# Mutations in a nanobody designed against a DUF3471 domain-containing protein

The target was a DUF3471 domain-containing protein from Brevibacillus choshinensis.

Target sequence: MSVTGVYEHQCYGTITISYIDGQLSMRYNGLVFVLKPMADSRFLATLDESYTLQFPISFQTNHEGMIVSLSAPFEPGEGAKPLVFTRKEMNSLPKWSDGHDG

Starting nanobody, numbered sequentially rather than by an antibody scheme: EVQLVESGGGLVQAGGSLRLSCVASGIVSNMNFAAWYRQPPGNERDWVATILWDLKNYADSVKGRFTVSRDNAKNTLYLQMNSLEPEDTATYYCWDFQRKIWGQGTLVTVSS

Predicted structure:
Amino acid sequence: MSVTGVYEHQCYGTITISYIDGQLSMRYNGLVFVLKPMADSRFLATLDESYTLQFPISFQTNHEGMIVSLSAPFEPGEGAKPLVFTRKEMNSLPKWSDGHDG
Amino acid sequence: EVQLVESGGGLVQAGGSLRLSCVASGIVSNMNFAAWYRQPPGNERDWVATILWDLKNYADSVKGRFTVSRDNAKNTLYLQMNSLEPEDTATYYCWDFQRKIWGQGTLVTVSS
């Protein structure tokens, strides 16, 4: 199941997962992270331009095996839970209306 | 226009501590995505620490001694520097990842 798509959090904004030049990447607040798989099914996000920040992210599936969310550790602390960004419909975009005007 | 102004540098004995501040002026909403760099005399600018929200990372040479933090009510990024060594002597700069701007720097000199 592809992990690409748009993931939203009410307070922390929008994460976009896509391929950039063949490399799985995460765009967030004007920053670009390279994503590489880890041995435990998570992905290691590395800040693309300087690699001065790395953190794991994980994707969650429902019981049908579909990816429904992604977790990121932006609020660290003992006992803190990762922030969950909910996968949104992967609509590439409406540049124009559909229907009556043809 | 947004400007970043570092302060808190100075002369300190080895083993001492300093707290640097980077204050954003102008219309700035936050310091959520920022970093500290330093430039030793005659050398290139080296990465020191990064903050993204409350997630933090440090260069190996400062890990355990330096702490980055932020106070968005004051639009301020901090660098608490403990157990300073002569090798920490440098001009320290803050960097704003979203706006892609540097501060003007504050000089830290650590004497033996």
């Amino acid at each position: 199941m592809s992990v690409t798509g748009v993931y939203e959090h009410q307070c922390y904004g929008t994460i976009t997962i896509s391929y950039i030049d063949g490399q799985l990447s995460m765009r967030y607040n004007g920053l670009v992270f390279v994503l590489k798989p880890m041995a435990d099914s998570r992905f290691l996000a590395t800040l693309d331009e300087s690699y001065t920040l790395q953190f794991p992210i994980s994707f969650q599936t429902n019981h049908e095996g579909m990816i429904v969310s992604l977790s990121a550790p932006f609020e660290p602390g003992e006992g803190a839970k990762p922030l969950v960004f909910t996968r949104k419909e992967m609509n590439s975009l409406p540049k124009w209306s559909d229907g009556h005007d043809g | 226009e947004v400007q970043l102004v570092e302060s808190g540098g100075g002369l300190v004995q080895a083993g001492g501590s300093l707290r640097l501040s980077c204050v954003a002026s102008g219309i700035v909403s936050n310091m959520n995505f920022a970093a500290w760099y330093r430039q030793p005399p005659g050398n290139e600018r080296d990465w020191v620490a990064t903050i993204l929200w409350d997630l933090k990372n440090y260069a190996d040479s400062v890990k355990g001694r330096f702490t980055v933090s932020r106070d968005n009510a004051k639009n301020t990024l901090y660098l608490q520097m403990n157990s300073l060594e002569p090798e920490d002597t440098a001009t320290y700069y803050c960097w704003d990842f979203q706006r892609k701007i540097w501060g003007q720097g504050t000089l830290v000199t650590v004497s033996s």

All structures and effects described here were computed predictions, and none was confirmed by experiment.

Mutant 1. As a result of Trp53Pro, predicted affinity fell far below that of the starting design, which remained the reference. Binder Trp53, in CDR2, had rested against target Tyr12, Tyr28 and Phe74 and hydrogen-bonded to Tyr28. The mutant could not be placed reliably on the target. Proline probably left this aromatic patch uncovered and may also have distorted the loop.

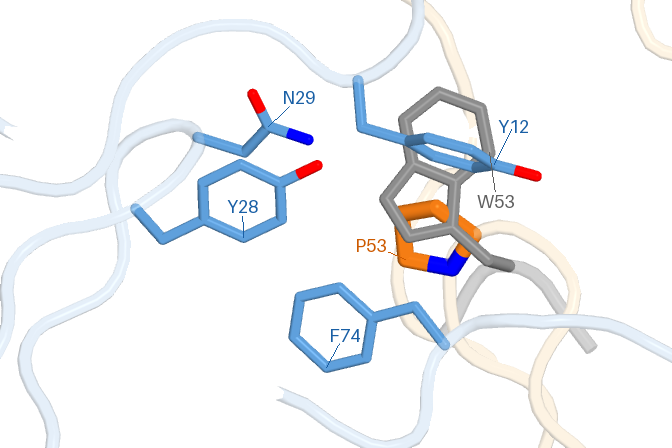
Trp53Pro beside target Tyr12, Tyr28, Asn29 and Phe74, with the old side chain in gray, the new one in orange and target residues in blue. These views use one predicted model apiece and draw its polar contacts as dashes; some don't hold up in repeat predictions, and the text doesn't count them.

Mutant 2. With Trp53Met introduced, the reference remained by far the better predicted binder. No dependable binding mode emerged to replace the tryptophan's contacts with target Tyr12, Tyr28 and Phe74. Methionine is hydrophobic but slender and flexible, which suggested that shape mattered here as well as nonpolar character.

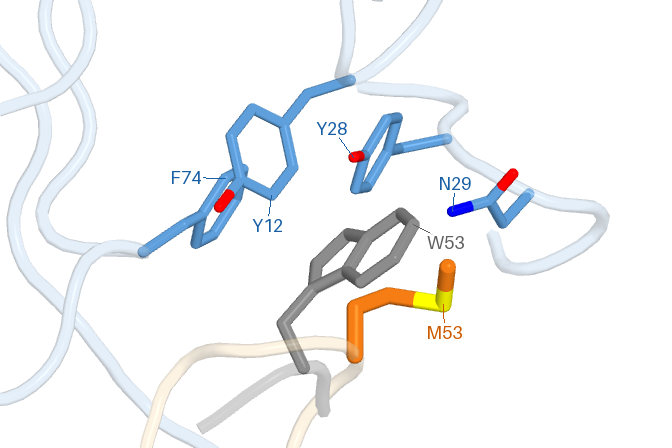
Trp53Met beside target Tyr12, Tyr28, Asn29 and Phe74.

Mutant 3. Carrying Thr50Ser, Leu52Phe and Leu55Ser in CDR2, the binder was predicted to attach less firmly, and the reference was kept. Binder Phe52 added target Tyr28, Leu31 and Phe55 to the leucine's partners. However, Ser50 lost the threonine's hydrogen bond to target Thr52, and Ser55 only grazed the surface where leucine had met target Phe55, Pro73 and Phe74. The backbone hydrogen bond between binder Asp54 and target Phe74 also disappeared. These losses may have outweighed the added packing.

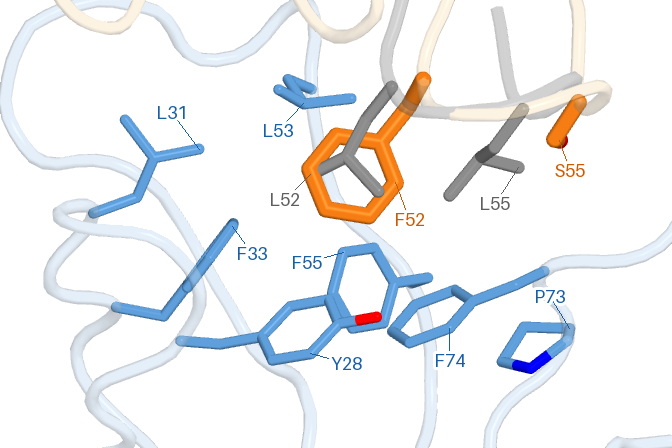
Leu52Phe and Leu55Ser among target Tyr28, Leu31, Phe33, Phe55, Pro73 and Phe74.

Mutant 4. According to the prediction, the Asp54Gly and Asn57Gln mutant bound better than the reference, and it took over that role. Binder Gly54 kept the backbone bond to target Phe74 while removing a negative charge near target Glu75. Binder Asn57 had bonded to the backbone of target Thr52, whereas the longer glutamine reached that of target Gln54 and lay against target Leu53. Neither CDR2 mutation was tested alone.

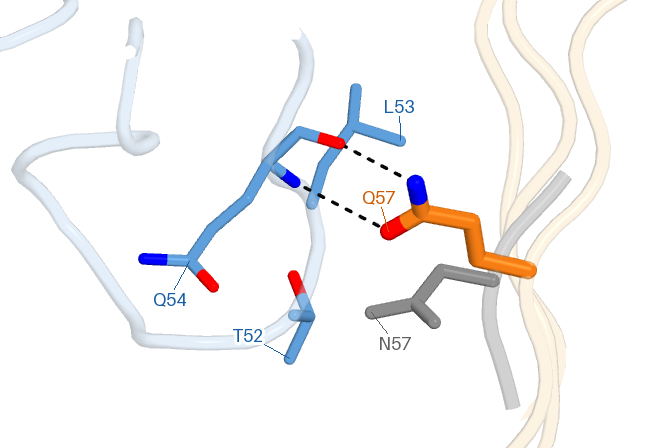
Asn57Gln beside target Thr52, Leu53 and Gln54.

Mutant 5. Engineered into the reference, Gly54Asn and Lys100Tyr loosened predicted binding and were not retained. Binder Asn54 kept the backbone bond to target Phe74 and added a hydrogen bond to target Glu75. In CDR3, binder Lys100 had only brushed target Gly30, and tyrosine found no steady partner. These contacts did not explain the decline.

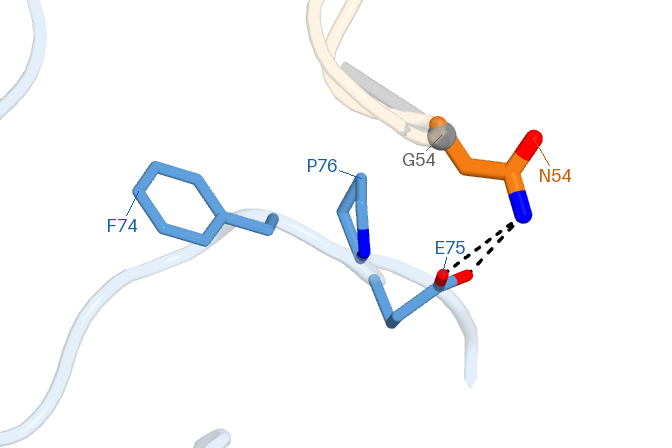
Gly54Asn beside target Phe74, Glu75 and Pro76.

Mutant 6. As a result of Trp53Leu, Phe97Leu and Gln98Arg, predicted affinity increased, and this mutant became the reference. Binder Leu53 gave up the hydrogen bond to target Tyr28 but fitted against that residue and target Tyr12 and Phe74. In CDR3, Leu97 preserved contact with target Leu31 and Leu47, and Arg98 added a hydrogen bond to the backbone of target Asn29. Binder Leu52 also regained target Phe33, and binder Leu55 gained target Pro73 and Phe74. CDR2 may thus have seated more closely, although no single mutation could be credited.

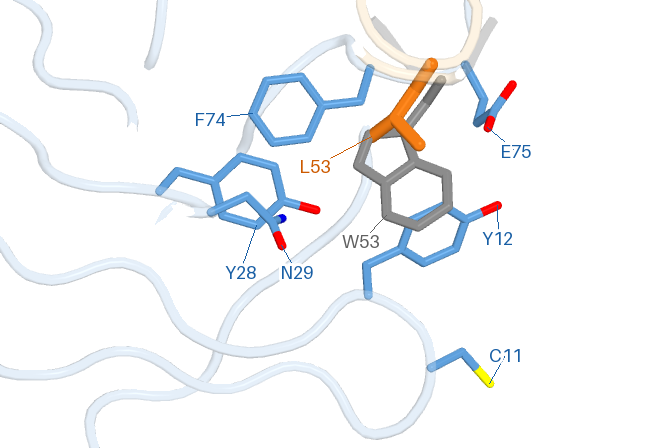
Trp53Leu among target Tyr12, Tyr28, Asn29 and Phe74.

Mutant 7. With Leu53Trp and Gly54Asp introduced, the reference was roughly matched as a predicted binder and stayed in place. Tryptophan restored the hydrogen bond to target Tyr28, but aspartate brought a like charge close to target Glu75, and the packing just gained by binder Leu52 and Leu55 was lost. These effects may have offset each other. Because both mutations were reversions, Asn57Gln, Phe97Leu and Gln98Arg together appeared sufficient for the progress so far.

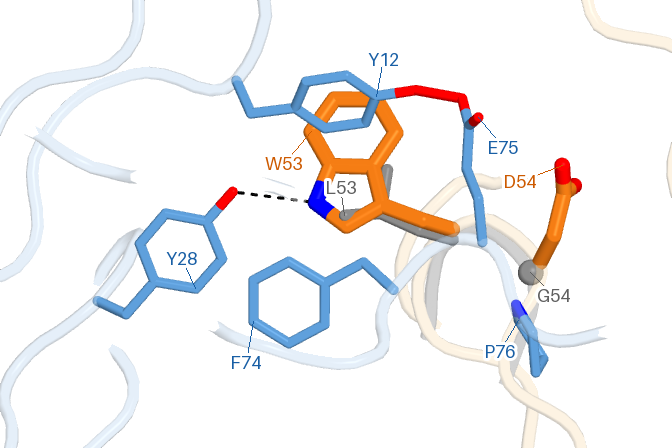
Leu53Trp and Gly54Asp beside target Tyr12, Tyr28, Phe74, Glu75 and Pro76.

Mutant 8. Carrying Phe33Asn, Leu53Phe and Leu97Ile, the binder was expected to attach far less firmly, and the mutant was set aside. In the reference, binder Phe33 in CDR1 had covered target Tyr28, Asn29 and Leu31, and the two leucines had occupied hydrophobic patches. The mutant's placement was uncertain. Exchanging the CDR1 ring for a small polar amide was a plausible cause, but the reshaped side chains at 53 and 97 could also have contributed.

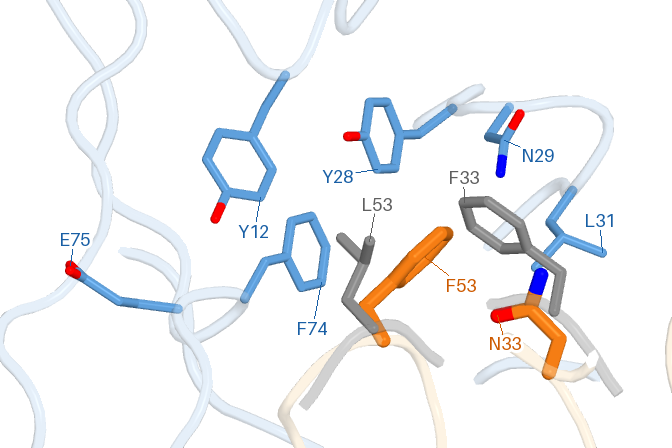
Leu53Phe and Phe33Asn among target Tyr12, Tyr28, Asn29, Leu31 and Phe74.

Mutant 9. According to the prediction, the Leu52Asn, Gly54Asn and Gln57Ser mutant bound far worse than the reference, which was kept. No trustworthy complex was obtained. Asparagine at 52 was probably too polar for target Phe33, Leu53 and Phe74, and serine may have been too short to reach the backbone of target Gln54. The separate effects were unresolved.

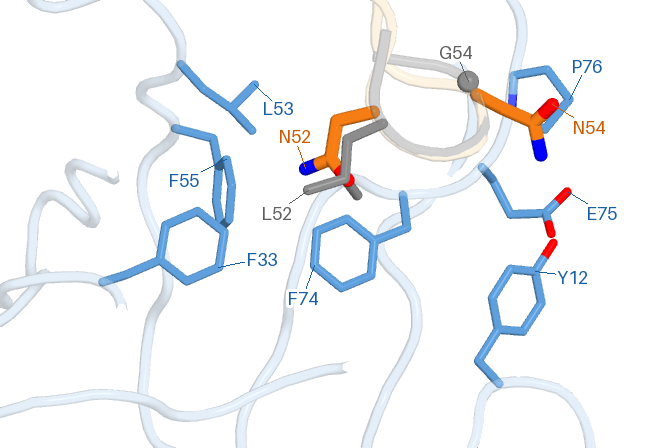
Leu52Asn and Gly54Asn among target Phe33, Leu53, Phe55, Phe74 and Glu75.

Mutant 10. Engineered into the reference, Thr50Ser, Gly54Gln and Leu55Trp weakened modelled binding and were dropped. Binder Gln54 reached target Glu75 and Pro76, and Trp55 spread over target Gln54, Phe55, Pro56 and Pro73, bonding to the backbone of the first. Ser50 kept the hydrogen bond to target Thr52 but, lacking threonine's methyl group, lost target Leu53. Binder Gln57 and Leu97 also lost packing, against target Gln54 and Leu47 respectively. The new contacts apparently did not compensate.

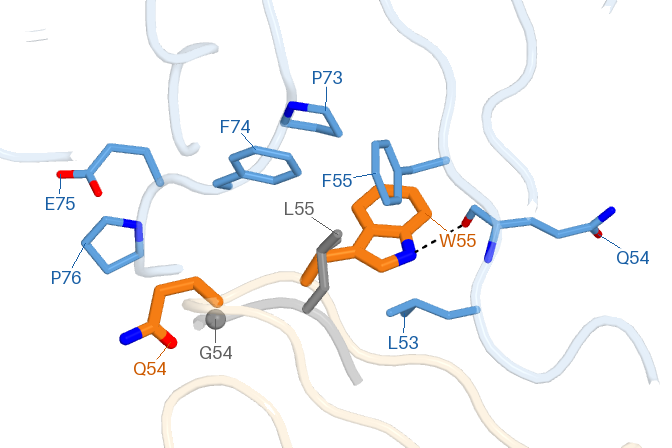
Leu55Trp and Gly54Gln beside target Gln54, Phe55, Pro73, Phe74, Glu75 and Pro76.

Mutant 11. As a result of Gly54Leu, Gln57Trp and Leu97Glu, computed affinity dropped sharply, leaving the reference unchanged. The binding mode was too uncertain to assign new contacts. Glutamate would have put a charge where leucine had met target Leu31 and Leu47, and the bulkier residues at 54 and 57 may have disrupted the hydrogen bonds to the target backbone at Phe74 and Gln54.

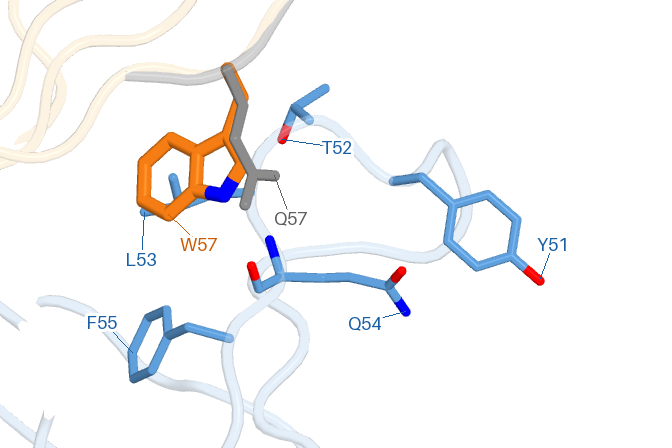
Gln57Trp, laid onto the reference pose, beside target Tyr51, Thr52, Leu53, Gln54 and Phe55.

Mutant 12. With Leu52Phe introduced alone, the reference was outperformed as a predicted binder, and the mutant replaced it. The ring kept the leucine's contacts with target Phe33, Leu53 and Phe74 and extended to target Tyr28, Leu31 and Phe55. Fuller occupation of this largely aromatic pocket seemed to outweigh some packing lost by binder Phe33, Leu55 and Gln57. The result also implicated the serines in the decline of mutant 3, although the background differed.

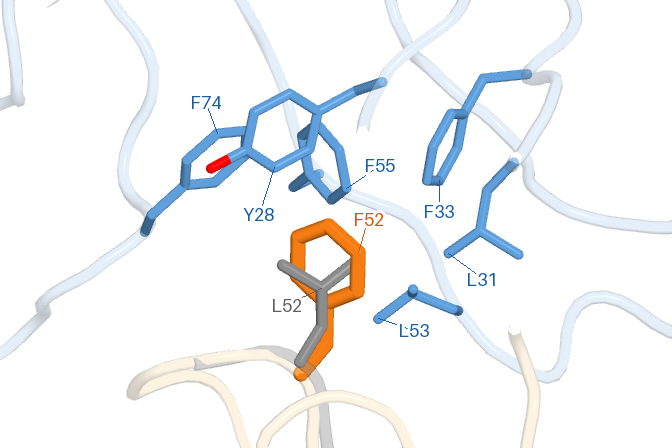
Leu52Phe among target Tyr28, Leu31, Phe33, Leu53, Phe55 and Phe74.

Mutant 13. Carrying Phe33Ile, Phe52His and Gly54Asp, the binder was predicted to attach much less firmly, and the reference stood. The mutant had no well-defined position on the target. Histidine was probably too polar for the pocket that Phe52 had filled, and isoleucine removed the ring that had lain against target Tyr28 and Asn29. Aspartate at 54, tolerated in mutant 7, was a less likely cause.

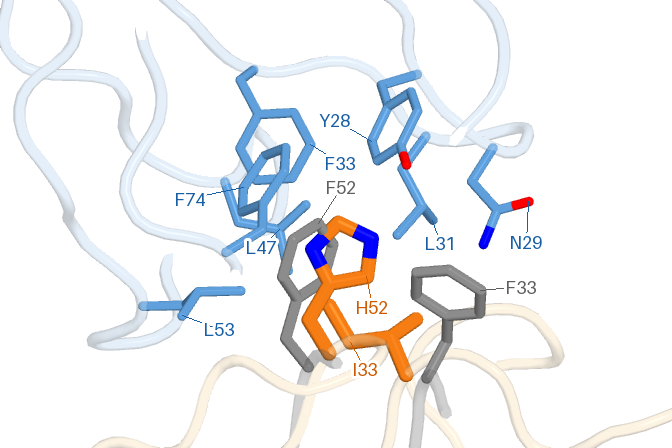
Phe52His and Phe33Ile among target Tyr28, Asn29, Leu31, Phe33, Leu53 and Phe74.

Mutant 14. According to the prediction, the Leu53Asp, Gly54Gln and Leu55Ile mutant bound far worse than the reference and was discarded. Binder Asp53 hydrogen-bonded to target Tyr28 but lost the leucine's packing against the aromatic patch. Binder Gln54 touched target Phe74 without the backbone bond, and Ile55 no longer reached target Pro76. CDR3 also lost packing against target Leu31 and Asn29. A charge among aromatic rings and the missing backbone bond were both plausible penalties.

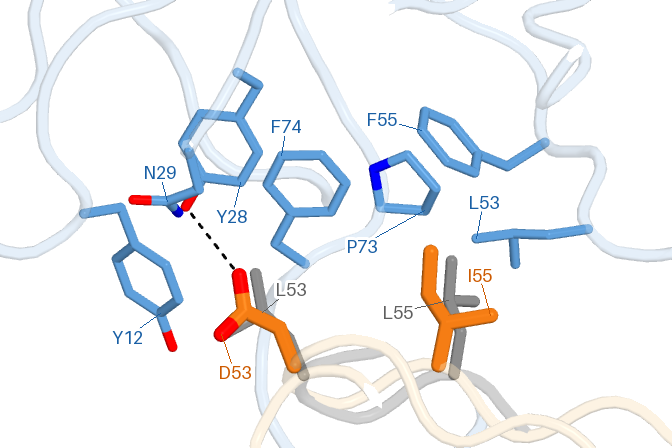
Leu55Ile and Leu53Asp among target Tyr12, Tyr28, Phe55, Pro73 and Phe74.

Mutant 15. Engineered into the reference, Gly54His and Arg98Ser greatly loosened predicted binding and were not kept. Binder His54 leaned on target Glu75 and Pro76 but lacked the backbone bond to target Phe74. Binder Ser98 lost the arginine's hydrogen bond and packing with target Asn29 and merely skimmed target Leu31. Weaker anchoring of both CDR2 and CDR3 probably accounted for the decline.

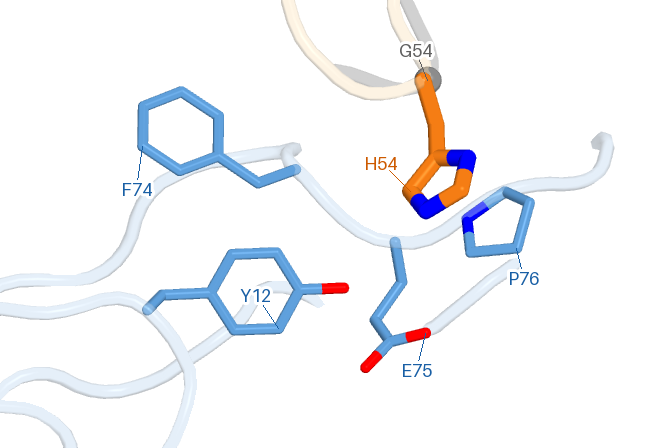
Gly54His beside target Tyr12, Phe74, Glu75 and Pro76.

Mutant 16. As a result of Phe33Trp, Phe52Tyr and Leu55Asn, predicted affinity decreased steeply, and the reference was retained. The binder shifted on the target. Its Tyr52 lacked the former contacts with target Tyr28, Leu31 and Phe33, Trp33 lay against target Tyr28, Leu31 and Leu53, and Asn55 lost target Phe55. Hydrogen bonds formed from binder Asn55 to target Phe74 and from framework Tyr37 to target Thr52, but binder Gly54 lost its backbone bond. The enlarged aromatics may have displaced CDR2 from its pocket.

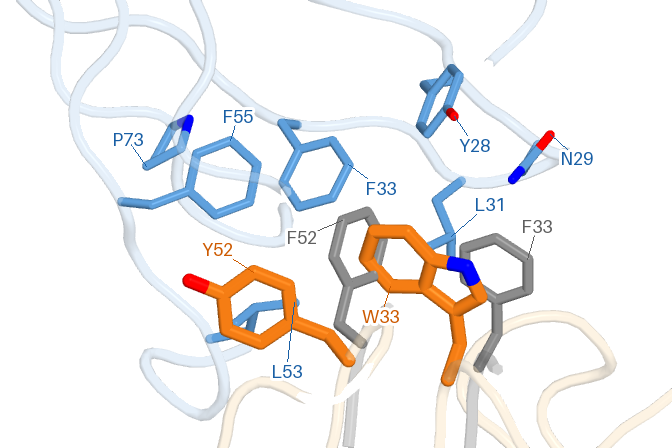
Phe52Tyr and Phe33Trp among target Tyr28, Asn29, Leu31, Phe33, Leu53 and Phe55.

Mutant 17. With Leu53Ala introduced, the reference remained much the better predicted binder. Alanine kept contact with target Phe74 but no longer reached target Tyr12 or Tyr28. As the only mutation, it suggested that covering these tyrosines was an important function of position 53.

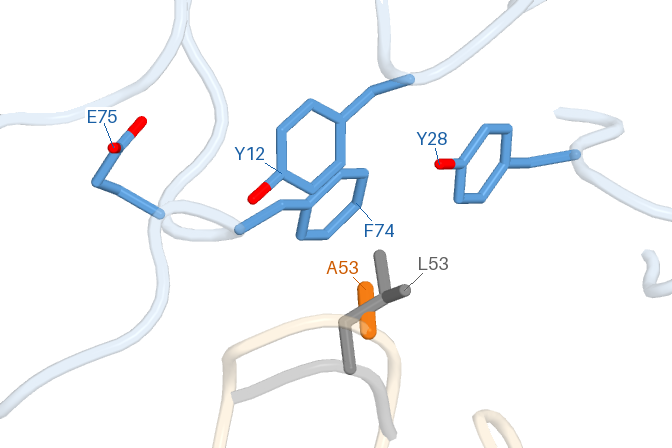
Leu53Ala beside target Tyr12, Tyr28, Phe74 and Glu75.

The best design was mutant 12, which carried Leu52Phe, Trp53Leu, Asp54Gly, Asn57Gln, Phe97Leu and Gln98Arg. It was predicted to bind far better than the starting nanobody, and its interface was modelled with confidence.

Final sequence: EVQLVESGGGLVQAGGSLRLSCVASGIVSNMNFAAWYRQPPGNERDWVATIFLGLKQYADSVKGRFTVSRDNAKNTLYLQMNSLEPEDTATYYCWDLRRKIWGQGTLVTVSS

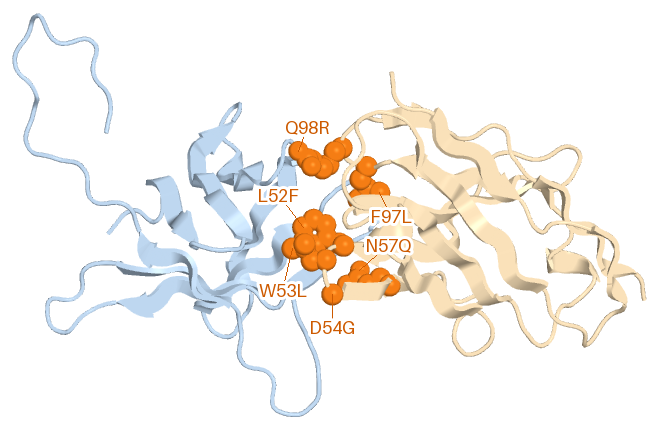
The final complex, with the target in pale blue, the binder in pale orange and side chains that differ from the start as orange spheres.

Overall, the predictions favored a hydrophobic CDR2 fitted against the target's aromatic surface. The clearest evidence came from single mutations at binder positions 52 and 53. At 52, phenylalanine surpassed leucine in the pocket lined by target Tyr28, Leu31, Phe33, Leu53, Phe55 and Phe74. At 53, leucine or tryptophan suited target Tyr12, Tyr28 and Phe74, whereas proline, methionine and alanine were strongly disfavored.

The other preferences rested on combined mutations and were less certain. The favored binder had phenylalanine at 33 and leucine at 55 and 97 for nonpolar packing. Its Thr50, Gly54, Gln57 and Arg98 hydrogen-bonded to the target backbone at Thr52, Phe74, Gln54 and Asn29, respectively. The predictions argued against polar or charged side chains at 33, 52, 53, 55 and 97, and against changes that cost the backbone bond at 54, even when new hydrogen bonds formed elsewhere.